# Variants of an antibody Fv designed against a phage negative regulator of transcription

The starting design was an antibody Fv modelled across helices and adjoining loops of its target, the negative regulator of transcription from an Escherichia phage. Nothing was tested experimentally: all structures and effects on binding were computed predictions.

Target sequence: MHMNKRTNRQDWHRADIVAELRKRNMSLAELGRSNHLSSSTLKNALDKRYPKAEKIIADALGMTPQDIWPSRY

Starting design: VH: EVQLVQSGAEVKKPGESLKISCKGSGYIDDDFRVGWVRQMPGKGLEWMGMINFHLTSIRYSPSFQGQVTISADKSITTAYLQWSSLKASDTAMYYCARVYYVGAKPKKDPWGQGTLVTVSS VL: DIVMTQTPLSSPVTLGQPASISCRSSQSLVMLLGVNLLSWLQQRPGQPPRLLIYKASDRFSGVPDRFSGSGAGTDFTLKISRVEAEDVGVYYCMQVFTLNRTFGGGTKVEIK

Predicted structure:
């Protein structure tokens, strides 16, 4: 599944992920609290594979983890 | 290809409890999500909330937080909308709708057929 | 909450003539890579809502091509190029940008 039709072969930049959350009035800190995880735990998903945190972030954006981090899947 | 089939119409009295269902039939994707929508007689559509079956996460519209309970049974691919104590103002048509991923191409109409709930003394 | 404003509230139309429905959101519905997260629904009298358009302009399967969606950001339009008797009903826009979805107030299309 892809959003930009064959050109989205790269993982989203961490700044873009944070910006998309902000557009929805969300933050990693808020997602951490609502999922009983620290914000640093969710931030680790921006740097490396962390399936649980990836699913939480992707769900908040209405997407799959593969949509955001295609290289990890 | 998931079709949503809702439970039948209900006639209830104020103060009674009620649980209505929305069953998905057919193939289920990895992330199955169902939303609930209220339509009061002669009025527009109101989003109530949704449930993600995979994450077992529930998100309520602020207007409905604490007013209803959304739940699911993954083993039978069924979402529920539940009241502990019905009011006459709960009289409405209730729809369930599949919530697709942003990038998905819907293959089936996402809306269930509706469940009419009538609450009167 | 993202507020969705639809105009007009009522659109009486002569058979065979076009209809145009406007939907405006209180914030941009554009996500990364230019995707506009706006759907259009049709509700015929006595029936459940039905999906017409998703991602602002993509027609759902089986929807006639006389229905077209356009717009971006905060301003969106649904057009019916030639209204038929079966098009009578109420049309809603729905933003799907946030998980707490919101609907426009609806536009009643009727034959005059």

Residues are numbered sequentially along each chain, without an antibody numbering scheme. Heavy-chain N52, H54 and L55 in CDR-H2 met target K55 and D59, while heavy-chain Y101 and V102 in CDR-H3 lay along the target's G62–T64 loop. In the light chain, CDR-L1 covered target W12, D16, E20, K23 and M63, and CDR-L3 rested against target K23, R24 and A60. Each variant was built on, and compared with, the best design up to that point, called the working design.

## Heavy-chain A104V

Heavy-chain A104, in CDR-H3, had no persistent contact with the target. Swapping it for valine left predicted binding essentially unchanged, and the swap was not kept. Valine found no partner either, so its added bulk probably contributed little.

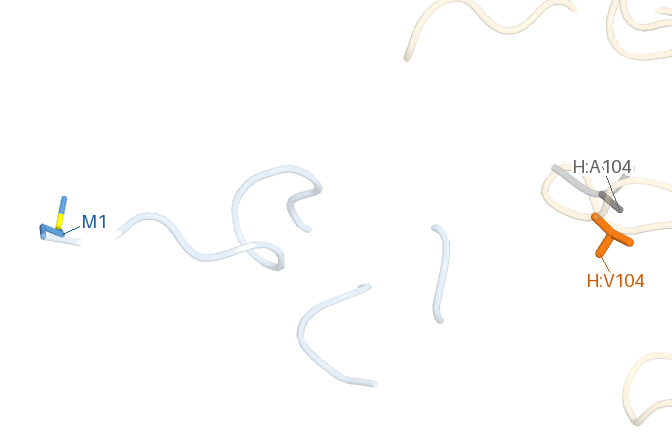
Heavy-chain A104V is shown with target M1, with the old side chain in gray, the new one in orange and the target in blue. Throughout, dashed lines are the polar contacts of just the one model drawn; some don't hold up in repeat predictions, and the text doesn't count them.

## Heavy-chain D31N

Heavy-chain D31, which grazed target T64 from CDR-H1, was changed to asparagine. Computed binding went up, and this variant became the working design. Asparagine sat more fully against T64. A neutral amide costs less to withdraw from water than a carboxylate, which may have allowed the closer approach.

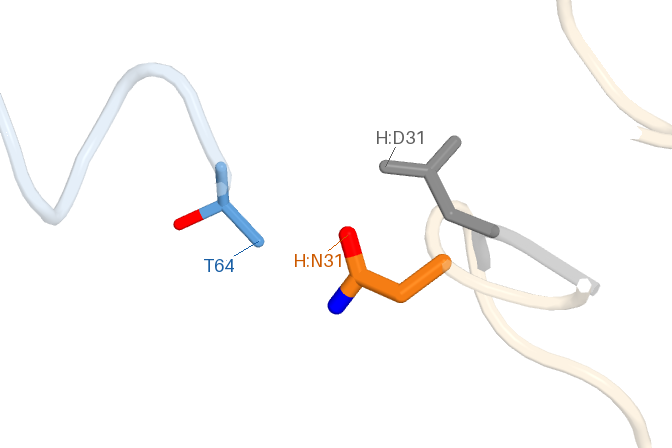
Heavy-chain D31N is shown with target T64.

## Heavy-chain Y101H and light-chain G34Y

Histidine replaced heavy-chain Y101, which lay against target M63 and T64, and tyrosine replaced light-chain G34, which had no regular partner. Predicted binding was about the same, so neither swap was retained. Histidine preserved the packing and hydrogen-bonded to target D67, while the new tyrosine stayed unengaged. Light-chain L32 lost its packing with target E20, so gains and losses may have balanced.

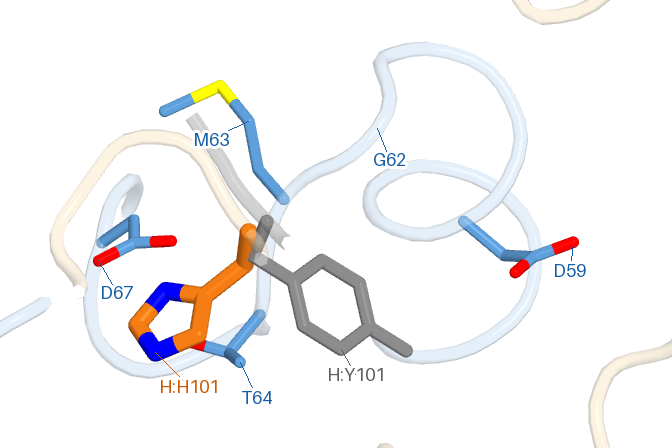
Heavy-chain Y101H is shown with target D59, G62, M63, T64 and D67.

## Heavy-chain R33N and light-chain G34F

Heavy-chain R33, which formed a salt bridge with target D59, became asparagine, and the unengaged light-chain G34 became phenylalanine. There was no clear predicted gain or loss, and the working design stood. Asparagine only brushed D59, and phenylalanine made no lasting contact. A new hydrogen bond from heavy-chain Y101 to target D59 may have compensated for the salt bridge.

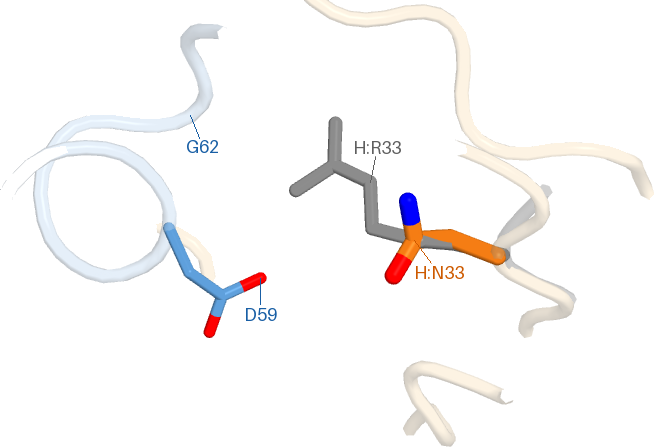
Heavy-chain R33N is shown with target D59 and G62.

## Light-chain F97Q

Light-chain F97, in CDR-L3, leaned on target K23 and R24 and hydrogen-bonded to R24 through its backbone. A swap to glutamine was predicted to diminish binding and was dropped. Glutamine kept the R24 interactions but lost K23, and light-chain L99 shifted from target A60 to M26. The aromatic ring probably covered the hydrocarbon stems of lysine and arginine better than a flexible, polar side chain could.

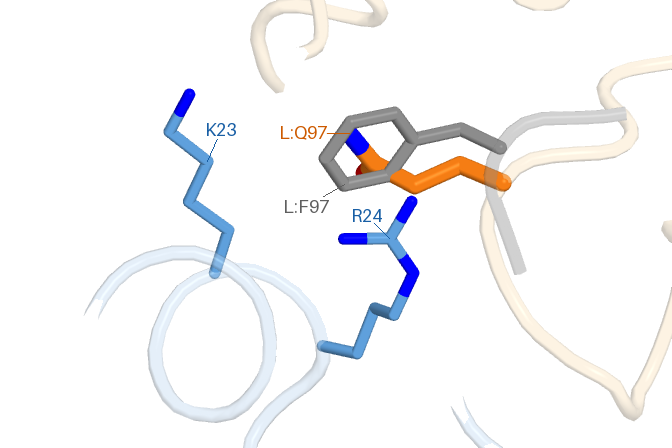
Light-chain F97Q is shown with target K23 and R24.

## Light-chain L99Q

Light-chain L99, which rested on target A60, was swapped for glutamine. Computed binding held level, and leucine stayed. Glutamine made only glancing contact with target M26, D59 and A60, suggesting that snug hydrophobic packing here mattered little.

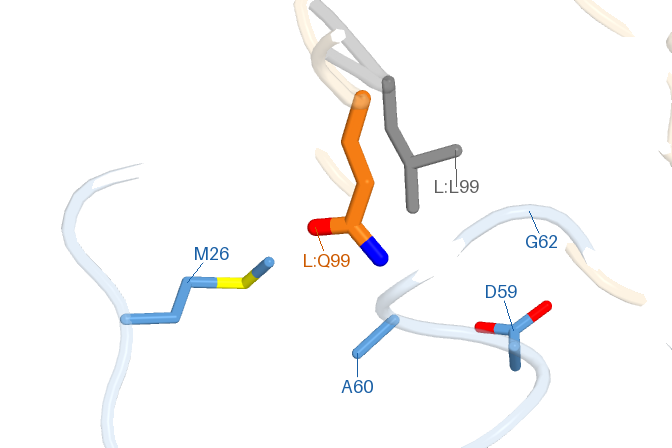
Light-chain L99Q is shown with target M26, D59, A60 and G62.

## Light-chain G34N

Light-chain G34, a CDR-L1 residue without a consistent target partner, was changed to asparagine. Predicted binding was effectively unchanged, and the swap was set aside. Like tyrosine and phenylalanine, asparagine did not engage the target, so this position probably lay outside the useful interface.

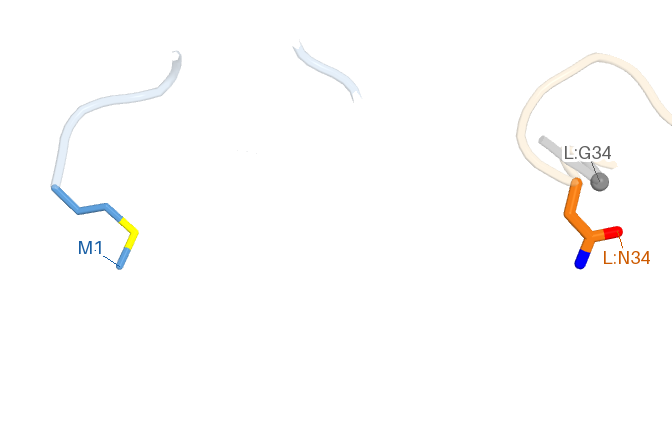
Light-chain G34N is shown with target M1.

## Light-chain L99V

This variant shortened light-chain L99, the neighbor of target A60, to valine. The swap was predicted neither to boost nor to diminish binding and was not adopted. Valine scarcely reached A60, which, like the glutamine result, suggested that this contact was a minor one.

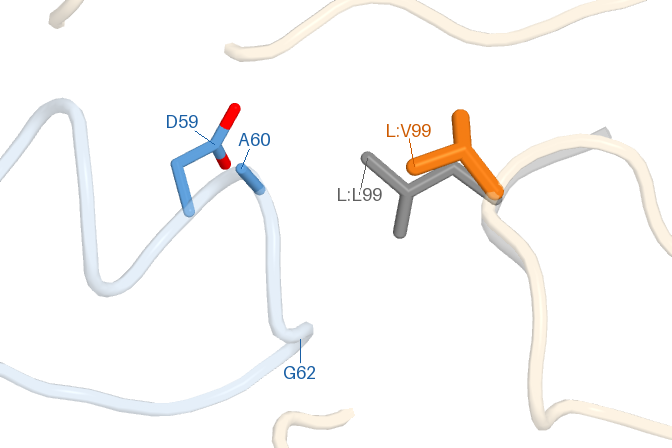
Light-chain L99V is shown with target D59, A60 and G62.

## Heavy-chain Y101L and light-chain V30D

Heavy-chain Y101, lying on target M63 and T64, became leucine, while light-chain V30, which skimmed target K23, became aspartate. The pair gave a predicted loss and was discarded. Leucine still met M63 and T64, and the aspartate's backbone hydrogen-bonded to K23. However, light-chain M31 and L32 lost packing with target W12 and E20, respectively. A disturbed CDR-L1 or the missing aromatic ring could have been responsible, but neither swap was tried alone.

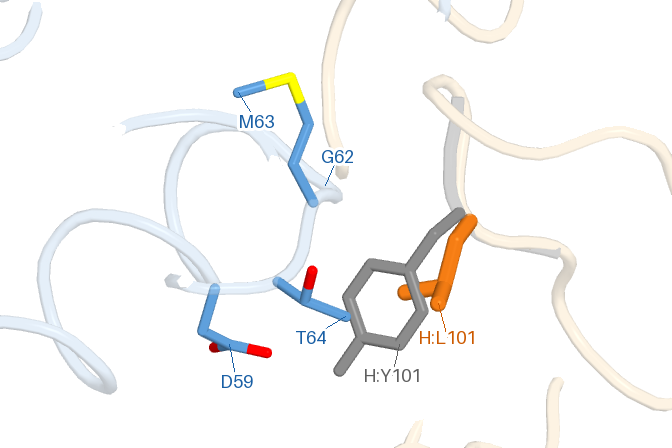
Heavy-chain Y101L is shown with target D59, G62, M63 and T64.

## Heavy-chain T56G and G103L

Heavy-chain T56, with no sustained target contact, became glycine, and heavy-chain G103, just within reach of target D67, became leucine. Predicted binding was improved, and both swaps entered the working design. Leucine settled against target M63 and D67, whereas the new glycine remained unengaged. Heavy-chain V102 regained packing with target G62, although heavy-chain N31 lost its own with target T64. The surface buried by leucine was a plausible cause, but a contribution from a more flexible CDR-H2 could not be separated from it.

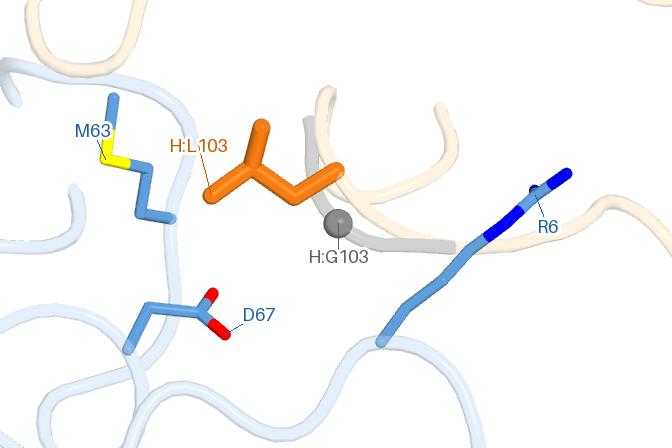
Heavy-chain G103L is shown with target R6, M63 and D67.

## Heavy-chain L55D

Aspartate replaced heavy-chain L55, which lay across target K55 and D59. Computed binding hardly moved, and leucine was retained. The new carboxylate sat close to the like-charged D59, which lost its salt bridge with heavy-chain R33 and its hydrogen bond with heavy-chain N52. These unfavorable-looking changes did not explain the neutral result.

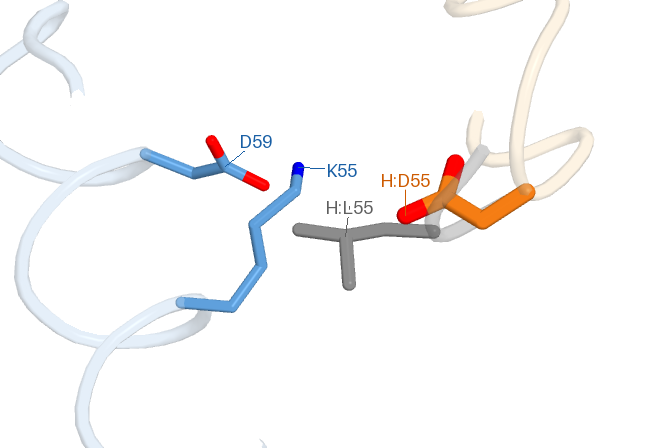
Heavy-chain L55D is shown with target K55 and D59.

## Light-chain D58N

Light-chain D58, in CDR-L2, had no stable contact with the target and was changed to asparagine. Predicted binding stayed much the same, so the swap was not carried forward. Light-chain L33 came to rest on target R9, but the asparagine itself found no partner, suggesting that charge at this position had little influence.

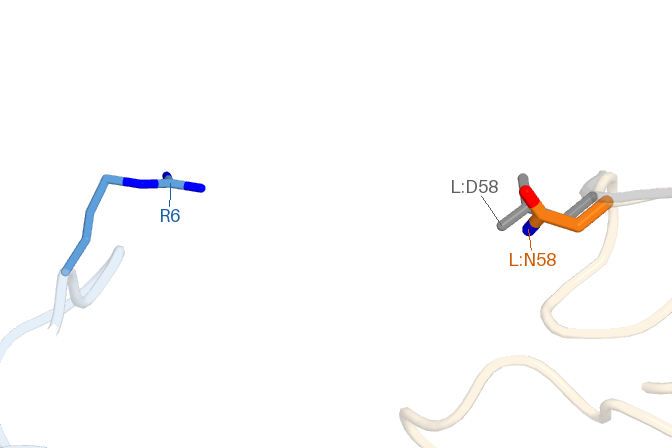
Light-chain D58N is shown with target R6.

## Light-chain F97N

Light-chain F97, whose ring covered target K23 and R24, was swapped for asparagine. Computed binding went down sharply, and phenylalanine stayed. Asparagine kept the backbone hydrogen bond and added a side-chain bond to R24, but lost the packing. Nearby, light-chain Q27 lost its bond to the target K23 backbone, and light-chain T98 came away from target R24. Being shorter than glutamine, asparagine probably preserved even less of the ring's coverage, and the added polar bond could not make up for it.

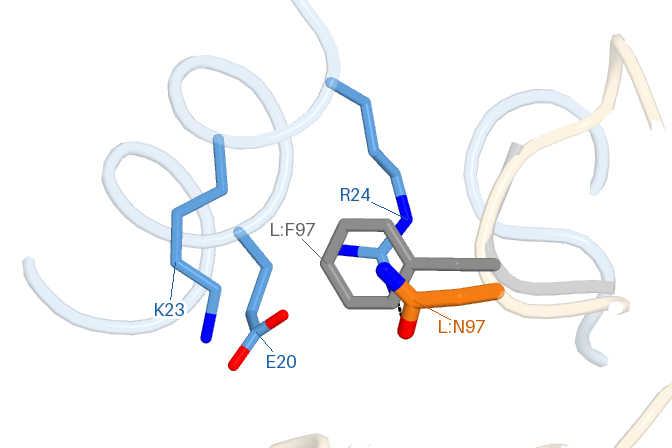
Light-chain F97N is shown with target E20, K23 and R24.

## Light-chain L32Y and Y54W

Light-chain L32, which sat against target W12, D16 and E20, became tyrosine, and light-chain Y54, a framework residue without a target partner, became tryptophan. No appreciable predicted gain or loss followed, and neither swap was kept. Tyrosine reproduced leucine's contacts, including a backbone hydrogen bond to E20, while tryptophan stayed unengaged. The patch apparently had room for a larger side chain without rewarding it.

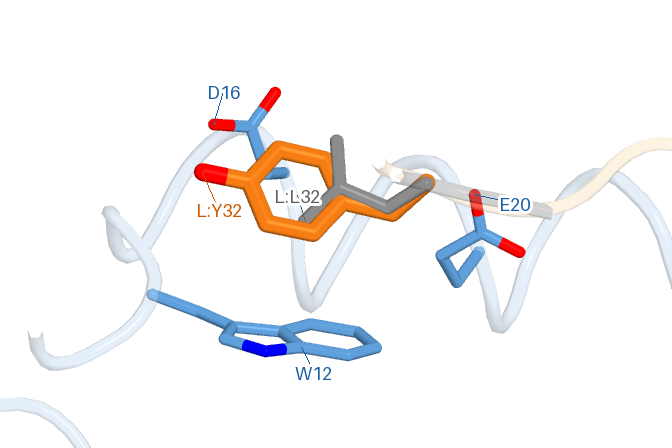
Light-chain L32Y is shown with target W12, D16 and E20.

## Light-chain M31E

Light-chain M31, which touched target W12 and M63, was changed to glutamate. The swap was predicted to boost binding slightly and joined the working design. Glutamate kept M63 but lost W12, so the contacts did not account for the small gain. Longer-range attraction to basic target residues such as R24 was possible, although no salt bridge appeared.

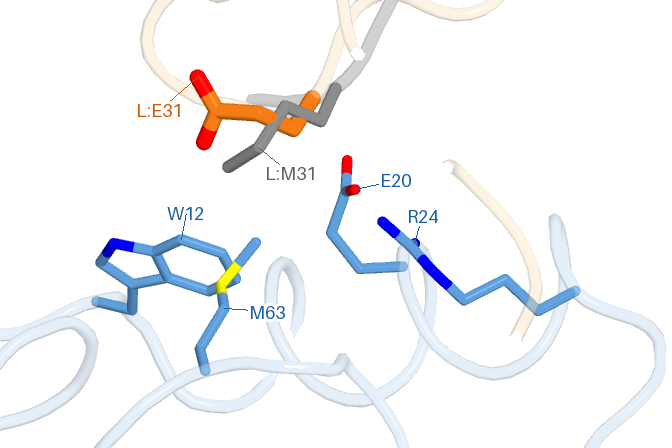
Light-chain M31E is shown with target W12, E20, R24 and M63.

## Heavy-chain D31N, T56G and G103L with light-chain M31E

The best-ranked design combined these four swaps. It showed a large predicted gain over the start, and its interface was modelled with confidence.

Final design: VH: EVQLVQSGAEVKKPGESLKISCKGSGYIDDNFRVGWVRQMPGKGLEWMGMINFHLGSIRYSPSFQGQVTISADKSITTAYLQWSSLKASDTAMYYCARVYYVLAKPKKDPWGQGTLVTVSS VL: DIVMTQTPLSSPVTLGQPASISCRSSQSLVELLGVNLLSWLQQRPGQPPRLLIYKASDRFSGVPDRFSGSGAGTDFTLKISRVEAEDVGVYYCMQVFTLNRTFGGGTKVEIK

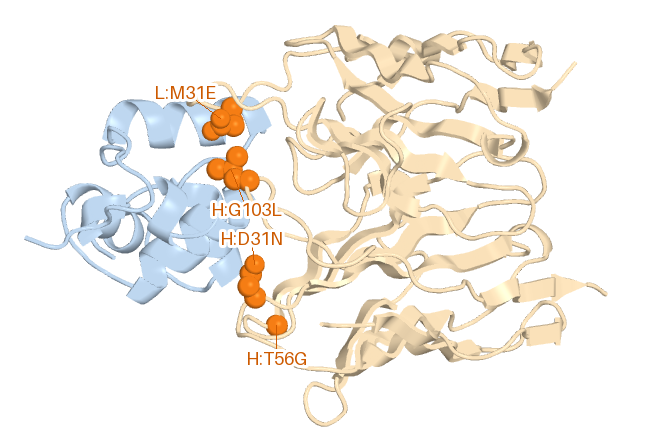
The final complex is shown with the target in pale blue, the binder in pale orange and the side chains that differ from the start as orange spheres.

The predictions most clearly favored a large nonpolar side chain, here phenylalanine, at light-chain 97, covering target K23 and R24. Around the target's G62–T64 loop, the design they favored had a largely hydrophobic CDR-H3: a ring at heavy-chain 101, V102 with its backbone bond to target G62, and leucine at 103, tested only alongside glycine at heavy-chain 56. Neutral asparagine was preferred to aspartate at heavy-chain 31, and glutamate was slightly preferred to methionine at light-chain 31. Leucine or tyrosine at light-chain 32 covered target W12, D16 and E20, while heavy-chain N52 supplied a polar partner for target D59.

The main change the predictions argued against was a polar amide at light-chain 97, especially a short one. They also disfavored heavy-chain Y101L combined with light-chain V30D. The swaps tried at heavy-chain 55 and light-chain 99 were tolerated, and enlarging unengaged residues such as heavy-chain A104 and light-chain G34 brought no predicted benefit.